The starting design is a nanobody that sits against an ABM domain-containing protein from Clostridiaceae, holding it through CDR2 and CDR3. Nothing here is measured: every structure and every effect on binding is computed.

Target: MYTRILRYSVIPEKKEEFLDIQQEIADTYLNSMGGRMQFIRNNNNEQEWIAIQQFESKELYERRIEEVFENIKGAGIPEQLEKILLTPAEETEMDDYYMFMEVIAEETL

Starting nanobody: QVQLQESGGGLVQPGGSLRLSCAASGDTFSDLAVGWYRQAPGHQRELVAVKNVAGYTDYTESVKGRFTISRDNARKMVYLQMNSLKPEDTAVYYCNAASAGGGVIFGKYDDYWGQGTQVTVSS

In silico complex, binder last:
């Protein structure tokens, strides 16, 4: 499992635009290399968003990523994001990790 | 290629004011988000103020209401008006210009920094 974490500073009023753009980005990634993506926002700072991207392996990511970037660029996505981001996204990678345990609070009536 | 040069730093008493200036060169300045960052000794560099290409601004909490970022695209200038200065504002201040949207293409975005200008707030 290859994991990437991206931190965004987004104009709070542009939440819906950000999510629409991220859906298009996610479709481009997932169509090329599969995996899963999660998008979360800091409740105490509504401009802070985190995208969690998980792919089968770093090797698969490296093999497909240039195609993904060309498609994102060709769709005009960087220009759209320029209007709603305050700063460039910051990223961190975590290579070769497994989700060993996931614990979810279960809501009861 | 964008180059940035800060000026206007110095020594000021608490409660005083300074205006920082950042002169930019290069054809694409108006296409970039602009910002001011600061770094005190022993601390990480932190965002102070940012203004994106659409004119939206944000400030770190400790400077809201005291500092104002502005830009003049025709003269390729970025400014930081700093009022009601406090000793905790003492730092090296850096001008930044970056393609915020270009960051979606990891490692392929424009990100330019000045050399810094010292601001010291002391009695």
């Amino acid at each position: 499992m290859y994991t990437r974490i991206l931190r965004y500073s987004v104009i709070p009023e542009k939440k819906e635009e950000f999510l629409d753009i991220q859906q298009e980005i996610a479709d481009t990634y997932l169509n090329s290399m599969g995996g899963r993506m999660q998008f979360i926002r800091n409740n105490n700072n509504e401009q802070e968003w985190i995208a969690i991207q998980q792919f089968e392996s770093k090797e698969l990511y490296e093999r497909r990523i240039e195609e993904v970037f060309e498609n994102i660029k060709g769709a005009g996505i960087p220009e759209q994001l320029e209007k709603i981001l305050l700063t460039p996204a910051e990223e961190t990678e975590m290579d070769d990790y497994y989700m060993f345990m996931e614990v979810i609070a279960e809501e009861t009536l | 290629q964008v180059q940035l040069q800060e000026s206007g730093g110095g020594l000021v008493q608490p409660g005083g004011s300074l205006r920082l200036s950042c002169a930019a060169s290069g054809d694409t300045f108006s296409d970039l988000a602009v910002g001011w960052y600061r770094q005190a000794p022993g601390h990480q560099r932190e965002l102070v103020a940012v203004k994106n290409v659409a004119g939206y601004t944000d400030y770190t909490e400790s400077v809201k209401g005291r500092f104002t970022i502005s830009r003049d695209n025709a003269r390729k200038m970025v400014y930081l008006q700093m009022n009601s200065l406090k000793p905790e504002d003492t730092a090296v201040y850096y001008c930044n210009a970056a393609s915020a949207g270009g960051g979606v293409i990891f490692g392929k975005y424009d990100d330019y920094w000045g050399q810094g200008t010292q601001v010291t707030v002391s009695s």

Numbering is sequential along each chain, with no antibody scheme. In CDR2, N52 hydrogen-bonds to the backbone of target K83 and L85, while Y56 rests on target I11 and K14. In CDR3, the backbone of A100 and G101 hydrogen-bonds to target E82, and V104, I105 and F106 cover a largely hydrophobic surface around target F69, P78 and L81.

## Design 1

With A100L/V104Y/I105L, predicted affinity rises, and this becomes the current lead. L100 keeps the backbone bond to target E82 and extends its packing across target L85 to P88. Y104 and L105 make only glancing contacts, and binder A98 and Y109 leave target P88. The larger side chain at 100 plausibly helps, though its effect is not isolated.

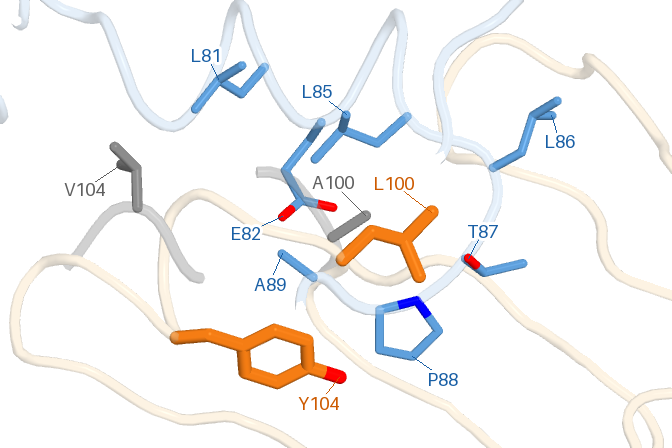
A100L and V104Y near target E82 and L85 to A89, with old side chains gray, new ones orange and target residues blue. Only one of the repeated predictions is pictured each time, with dashes for its possible hydrogen bonds; the discussion ignores those that don't recur across predictions.

## Design 2

For D58Y/A98V, predicted binding improves on the current lead, and both edits are kept. Binder position 58 trades a hydrogen bond to target Q47 and contact with L86 for aromatic packing on target T87, which the binder's framework L47 now also meets. V98, like the alanine, only grazes target E82, so the visible change centres on T87.

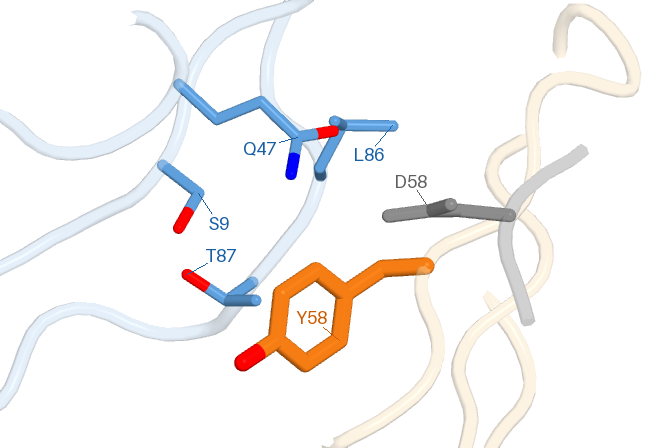
D58Y beside target S9, Q47, L86 and T87.

## Design 3

It seems that D31N/N52K/L105I is very unfavorable to predicted binding, so the current lead stays. No reliable pose emerges. In the lead, binder N52 bonds to the target backbone, L105 has settled against target I25, I72, P78 and L81, and D31 is peripheral. A long lysine may be unable to reproduce asparagine's short hydrogen bonds.

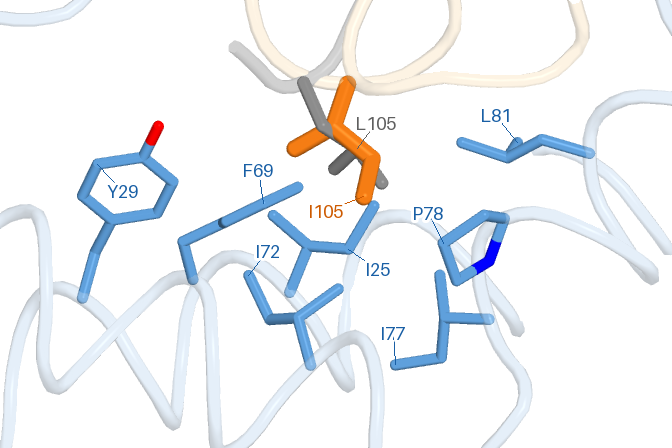
L105I among target I25, I72, P78 and L81.

## Design 4

If the binder takes on G101A/F106R, binding is expected to weaken, and the pair is set aside. A101 adds packing on target P78, L81 and E82. R106 keeps target F69, loses P78 and forms a salt bridge with E91, but comes close to target R4. That repulsion, and binder L105 leaving target I25, may outweigh the gains.

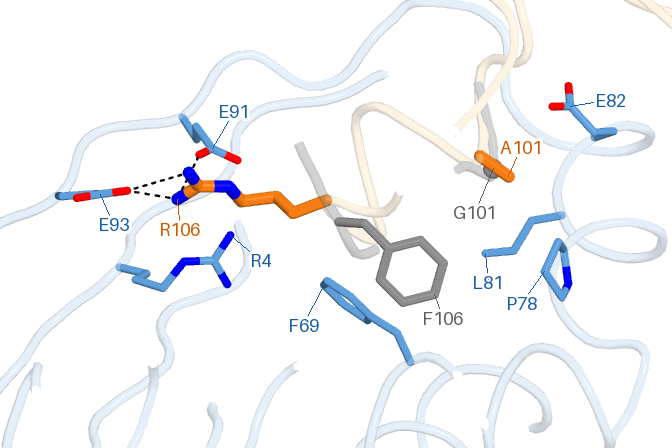
G101A and F106R with target R4, F69, P78, E82 and E91.

## Design 5

The call for N52H/V53L/L100D is that predicted binding is sharply down, with no dependable pose. The current lead's L100 lies along target L85 to P88, where a carboxylate would probably be costly to bury. Histidine may also disturb the backbone bonds of binder N52.

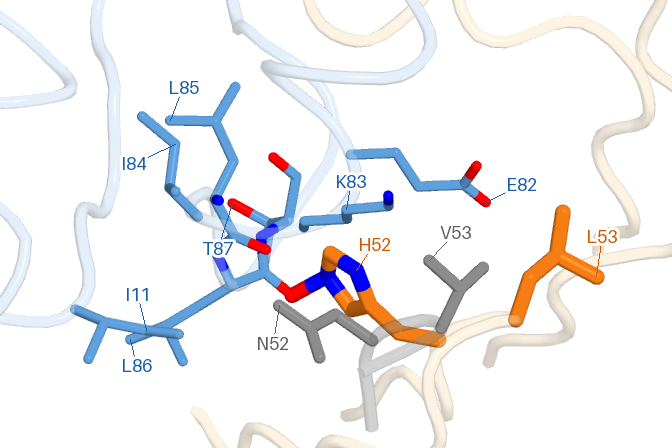
N52H and V53L near target E82, K83 and L85.

## Design 6

With Y56R/Y58I/Y109F, predicted affinity falls steeply, and the binder cannot be placed with confidence. In the current lead, Y56 rests on target I11 and Y58 on target T87, while Y109 only brushes target K73. Removing both CDR2 rings may cost useful packing.

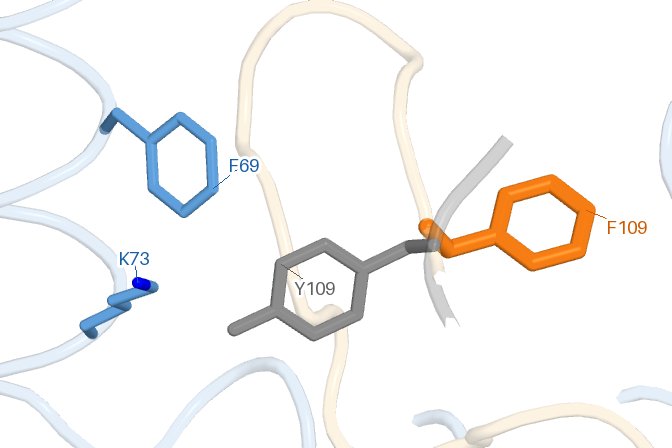
Y109F, laid onto the earlier design's pose, near target F69 and K73.

## Design 7

For L100M/F106I, modelled binding deteriorates badly, leaving no trustworthy pose. Both edits stay hydrophobic, so shape may be the issue. Methionine is more flexible than the leucine lining target L85 to P88, and isoleucine lacks the ring that meets target F69 and P78.

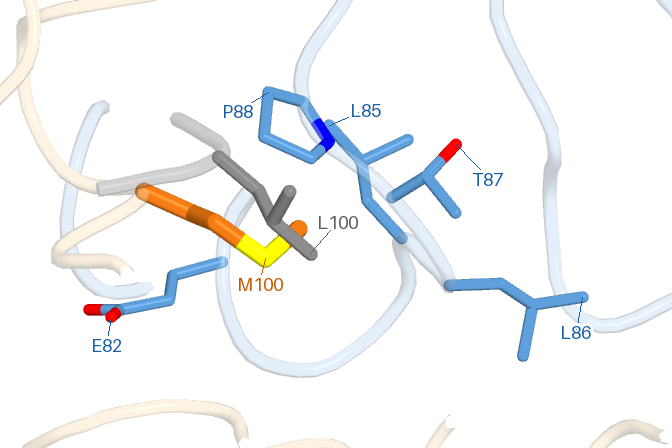
L100M against target E82 and L85 to P88.

## Design 8

Placed in the current lead, S99T/F106L/Y109F appears strongly unfavorable to predicted binding. T99 loses serine's hydrogen bond to target E82, L106 leaves target F69 for K73, and F109 reaches target P88. Binder Y56 and Y58 gain hydrogen bonds, but N52 loses its bond to target L85. The new contacts apparently fail to replace the old.

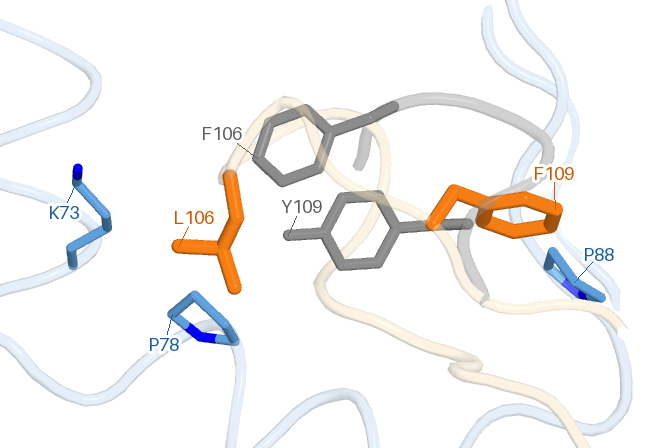
F106L and Y109F near target K73, P78 and P88, with the old binder laid onto the new pose.

## Design 9

If the binder takes on A54D/G102L/G103R, its predicted engagement is enhanced, making this the current lead. Two glycines that offered little contact now have working side chains: L102 lies on target P78, and R103 runs along target P88 and A89, hydrogen-bonding to the A89 backbone. D54 stays against target K83, where its charge may be welcome, although binder N52 loses its bond to that residue's backbone.

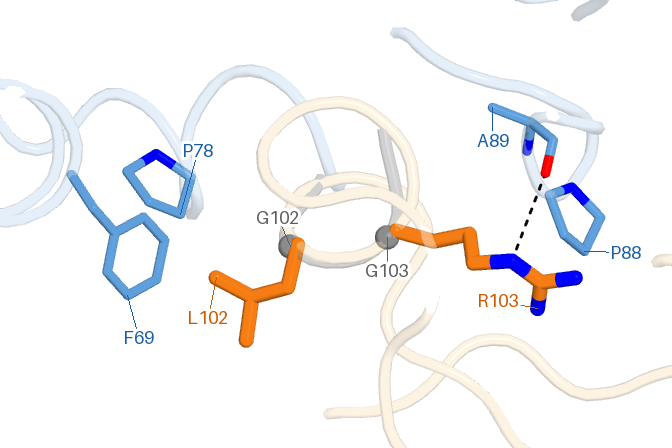
G102L and G103R with target F69, P78, P88 and A89.

## Design 10

The call for G101A/F106R on this background is that predicted binding is up, and both edits join the current lead. A101 again fits against target P78, L81 and E82. This time R106 forms its salt bridge with target E66, without the close approach to R4, and both it and binder L105 lie against target F69. The same pair hurt in design 4, so its value depends on the edits of design 9, which perhaps reposition the loop.

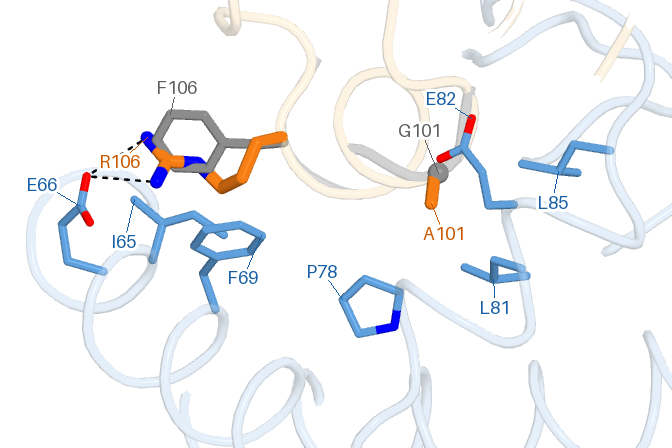
G101A and F106R with target E66, F69, P78, L81 and E82.

## Design 11

With A101N/Y104L/G107D, predicted affinity drops far below the current lead, and no reliable pose is found. In that lead, Y104 has moved into a pocket of target L6, Y8, F18, L81 and L85 and hydrogen-bonds to target Q22. Leucine cannot make that bond. N101 also puts a polar group at a largely nonpolar contact, and D107 may repel target E91.

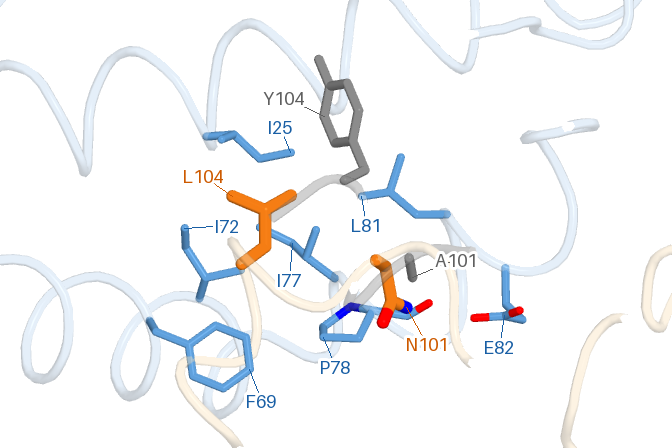
Y104L and A101N, laid onto the earlier design's pose, near target I25, F69, P78 and L81.

## Design 12

For A33I/N52V/A101S, computed binding deteriorates severely and the pose is uncertain. Valine cannot supply the side-chain hydrogen bond from binder N52 to target L85. Serine adds polarity beside target P78 and L81, and I33 adds CDR1 bulk near target E82. Any of these could contribute.

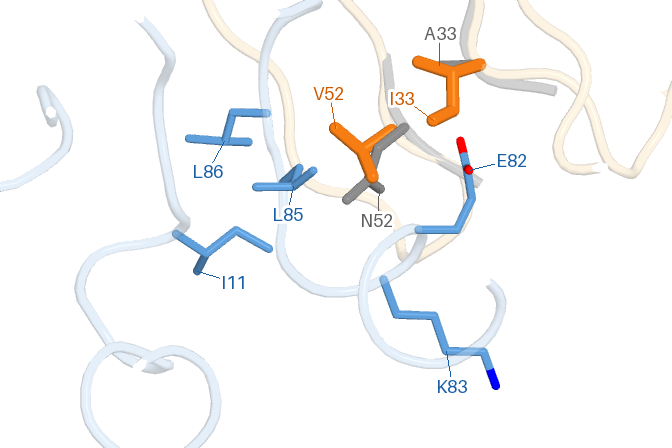
N52V and A33I, laid onto the earlier design's pose, near target E82, K83 and L85.

## Design 13

It seems that Y56L/A101Y is highly unfavorable to predicted binding. L56 keeps target I11 but exchanges K14 for L86. Y101 has the same partners as alanine, while binder L105 loses target L81, which might reflect crowding. These modest changes do not explain so large a loss.

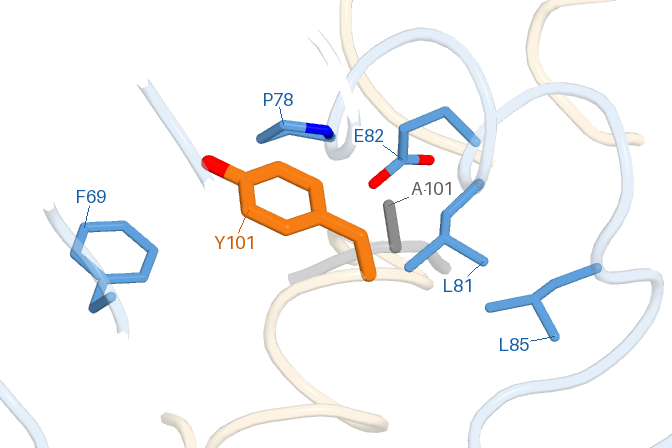
A101Y beside target F69, P78, L81 and E82.

## Design 14

If the binder takes on N52W/A101V/L105W, engagement is expected to be greatly impaired, and no convincing pose remains. The current lead's L105 nestles among target I25, F69, I72, P78 and L81, where tryptophan may not fit. V101 adds bulk nearby, and W52 removes the amide that bonds to target L85.

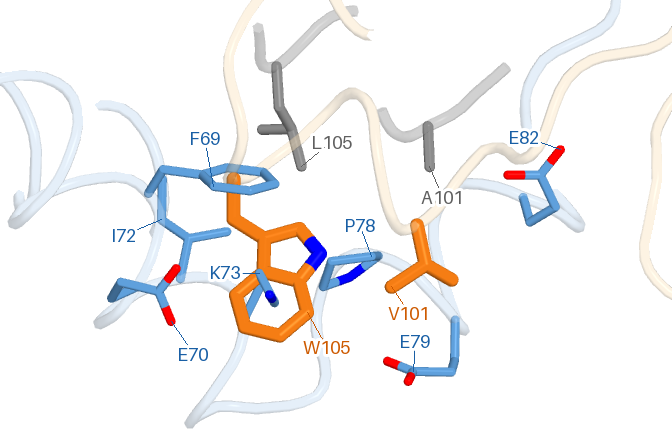
L105W and A101V, laid onto the earlier design's pose, near target F69, I72, P78 and E82.

## Design 15

The call for A33Y/R106F is that predicted binding is far down. The pose shifts: Y33 meets target L86 and T87, while F106 gives up the salt bridge to target E66 and lies on F69, I72, K73 and P78. Binder R103 gains a salt bridge to target E91, but N52 switches from target L85 to K83 and Y56 loses target K14. Since F106 served in earlier leads, the displacement may matter as much as the lost charge.

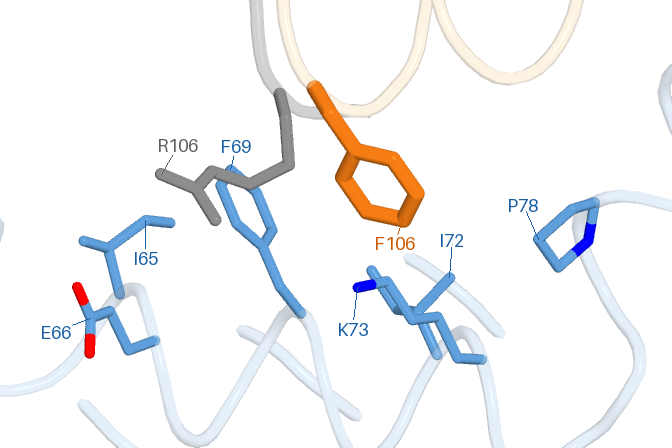
R106F among target E66, F69, I72, K73 and P78.

## Design 16

With A101M/Y109V, predicted affinity falls heavily, without a credible pose, and the current lead stands. Binder Y109 has no consistent target contact, though it could support the loop. Methionine may be too long for alanine's place against target P78, L81 and E82.

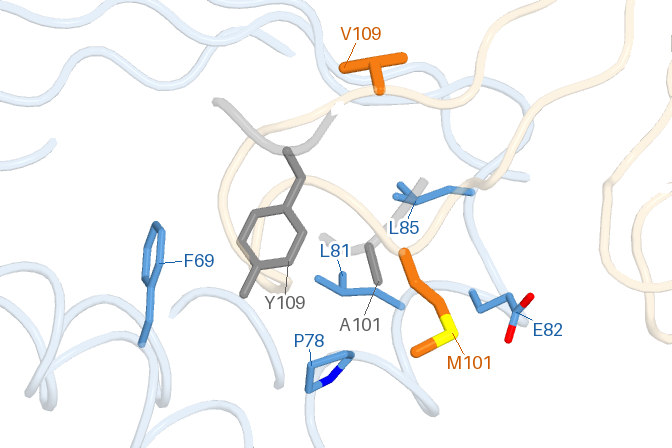
A101M and Y109V with target P78, L81, E82 and L85.

## What the target wants

The best overall is design 10, predicted to bind far better than the start, with a confidently modelled interface. It carries A54D/D58Y/A98V/A100L/G101A/G102L/G103R/V104Y/I105L/F106R.

Final nanobody: QVQLQESGGGLVQPGGSLRLSCAASGDTFSDLAVGWYRQAPGHQRELVAVKNVDGYTYYTESVKGRFTISRDNARKMVYLQMNSLKPEDTAVYYCNAVSLALRYLRGKYDDYWGQGTQVTVSS

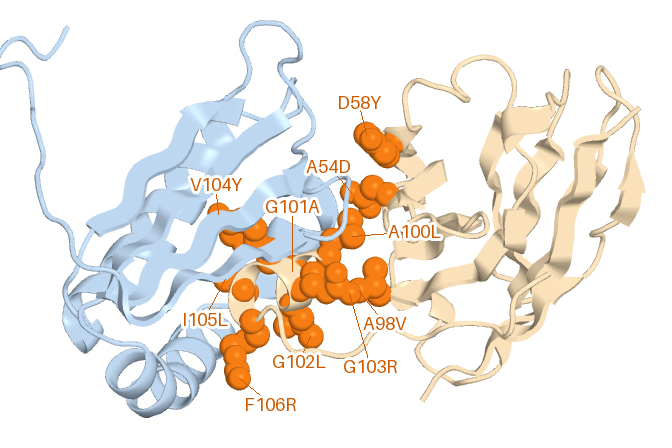
The whole final complex, target pale blue and binder pale orange, with side chains that differ from the start as orange spheres.

The predictions favor a CDR3 anchored on target E82 through S99 and the backbone at 100 and 101. Around that anchor, they favor leucines at binder 100, 102 and 105 to cover hydrophobic surface, a small alanine at 101, and a tyrosine at 104 that fills the pocket by target Q22. Arginine suits 103, where it reaches the target backbone, and suits 106 when the loop lets it pair with target E66 rather than approach R4.

In CDR2, the predictions favor asparagine at 52 for its bond to target L85, and tyrosines at 56 and 58 for packing. Every design that replaces binder N52, Y56 or L100, or puts anything larger than alanine at 101, is predicted to bind much worse, as are those adding bulk at 33. These edits always come with others, so the individual blame is uncertain, but they are the ones to avoid first.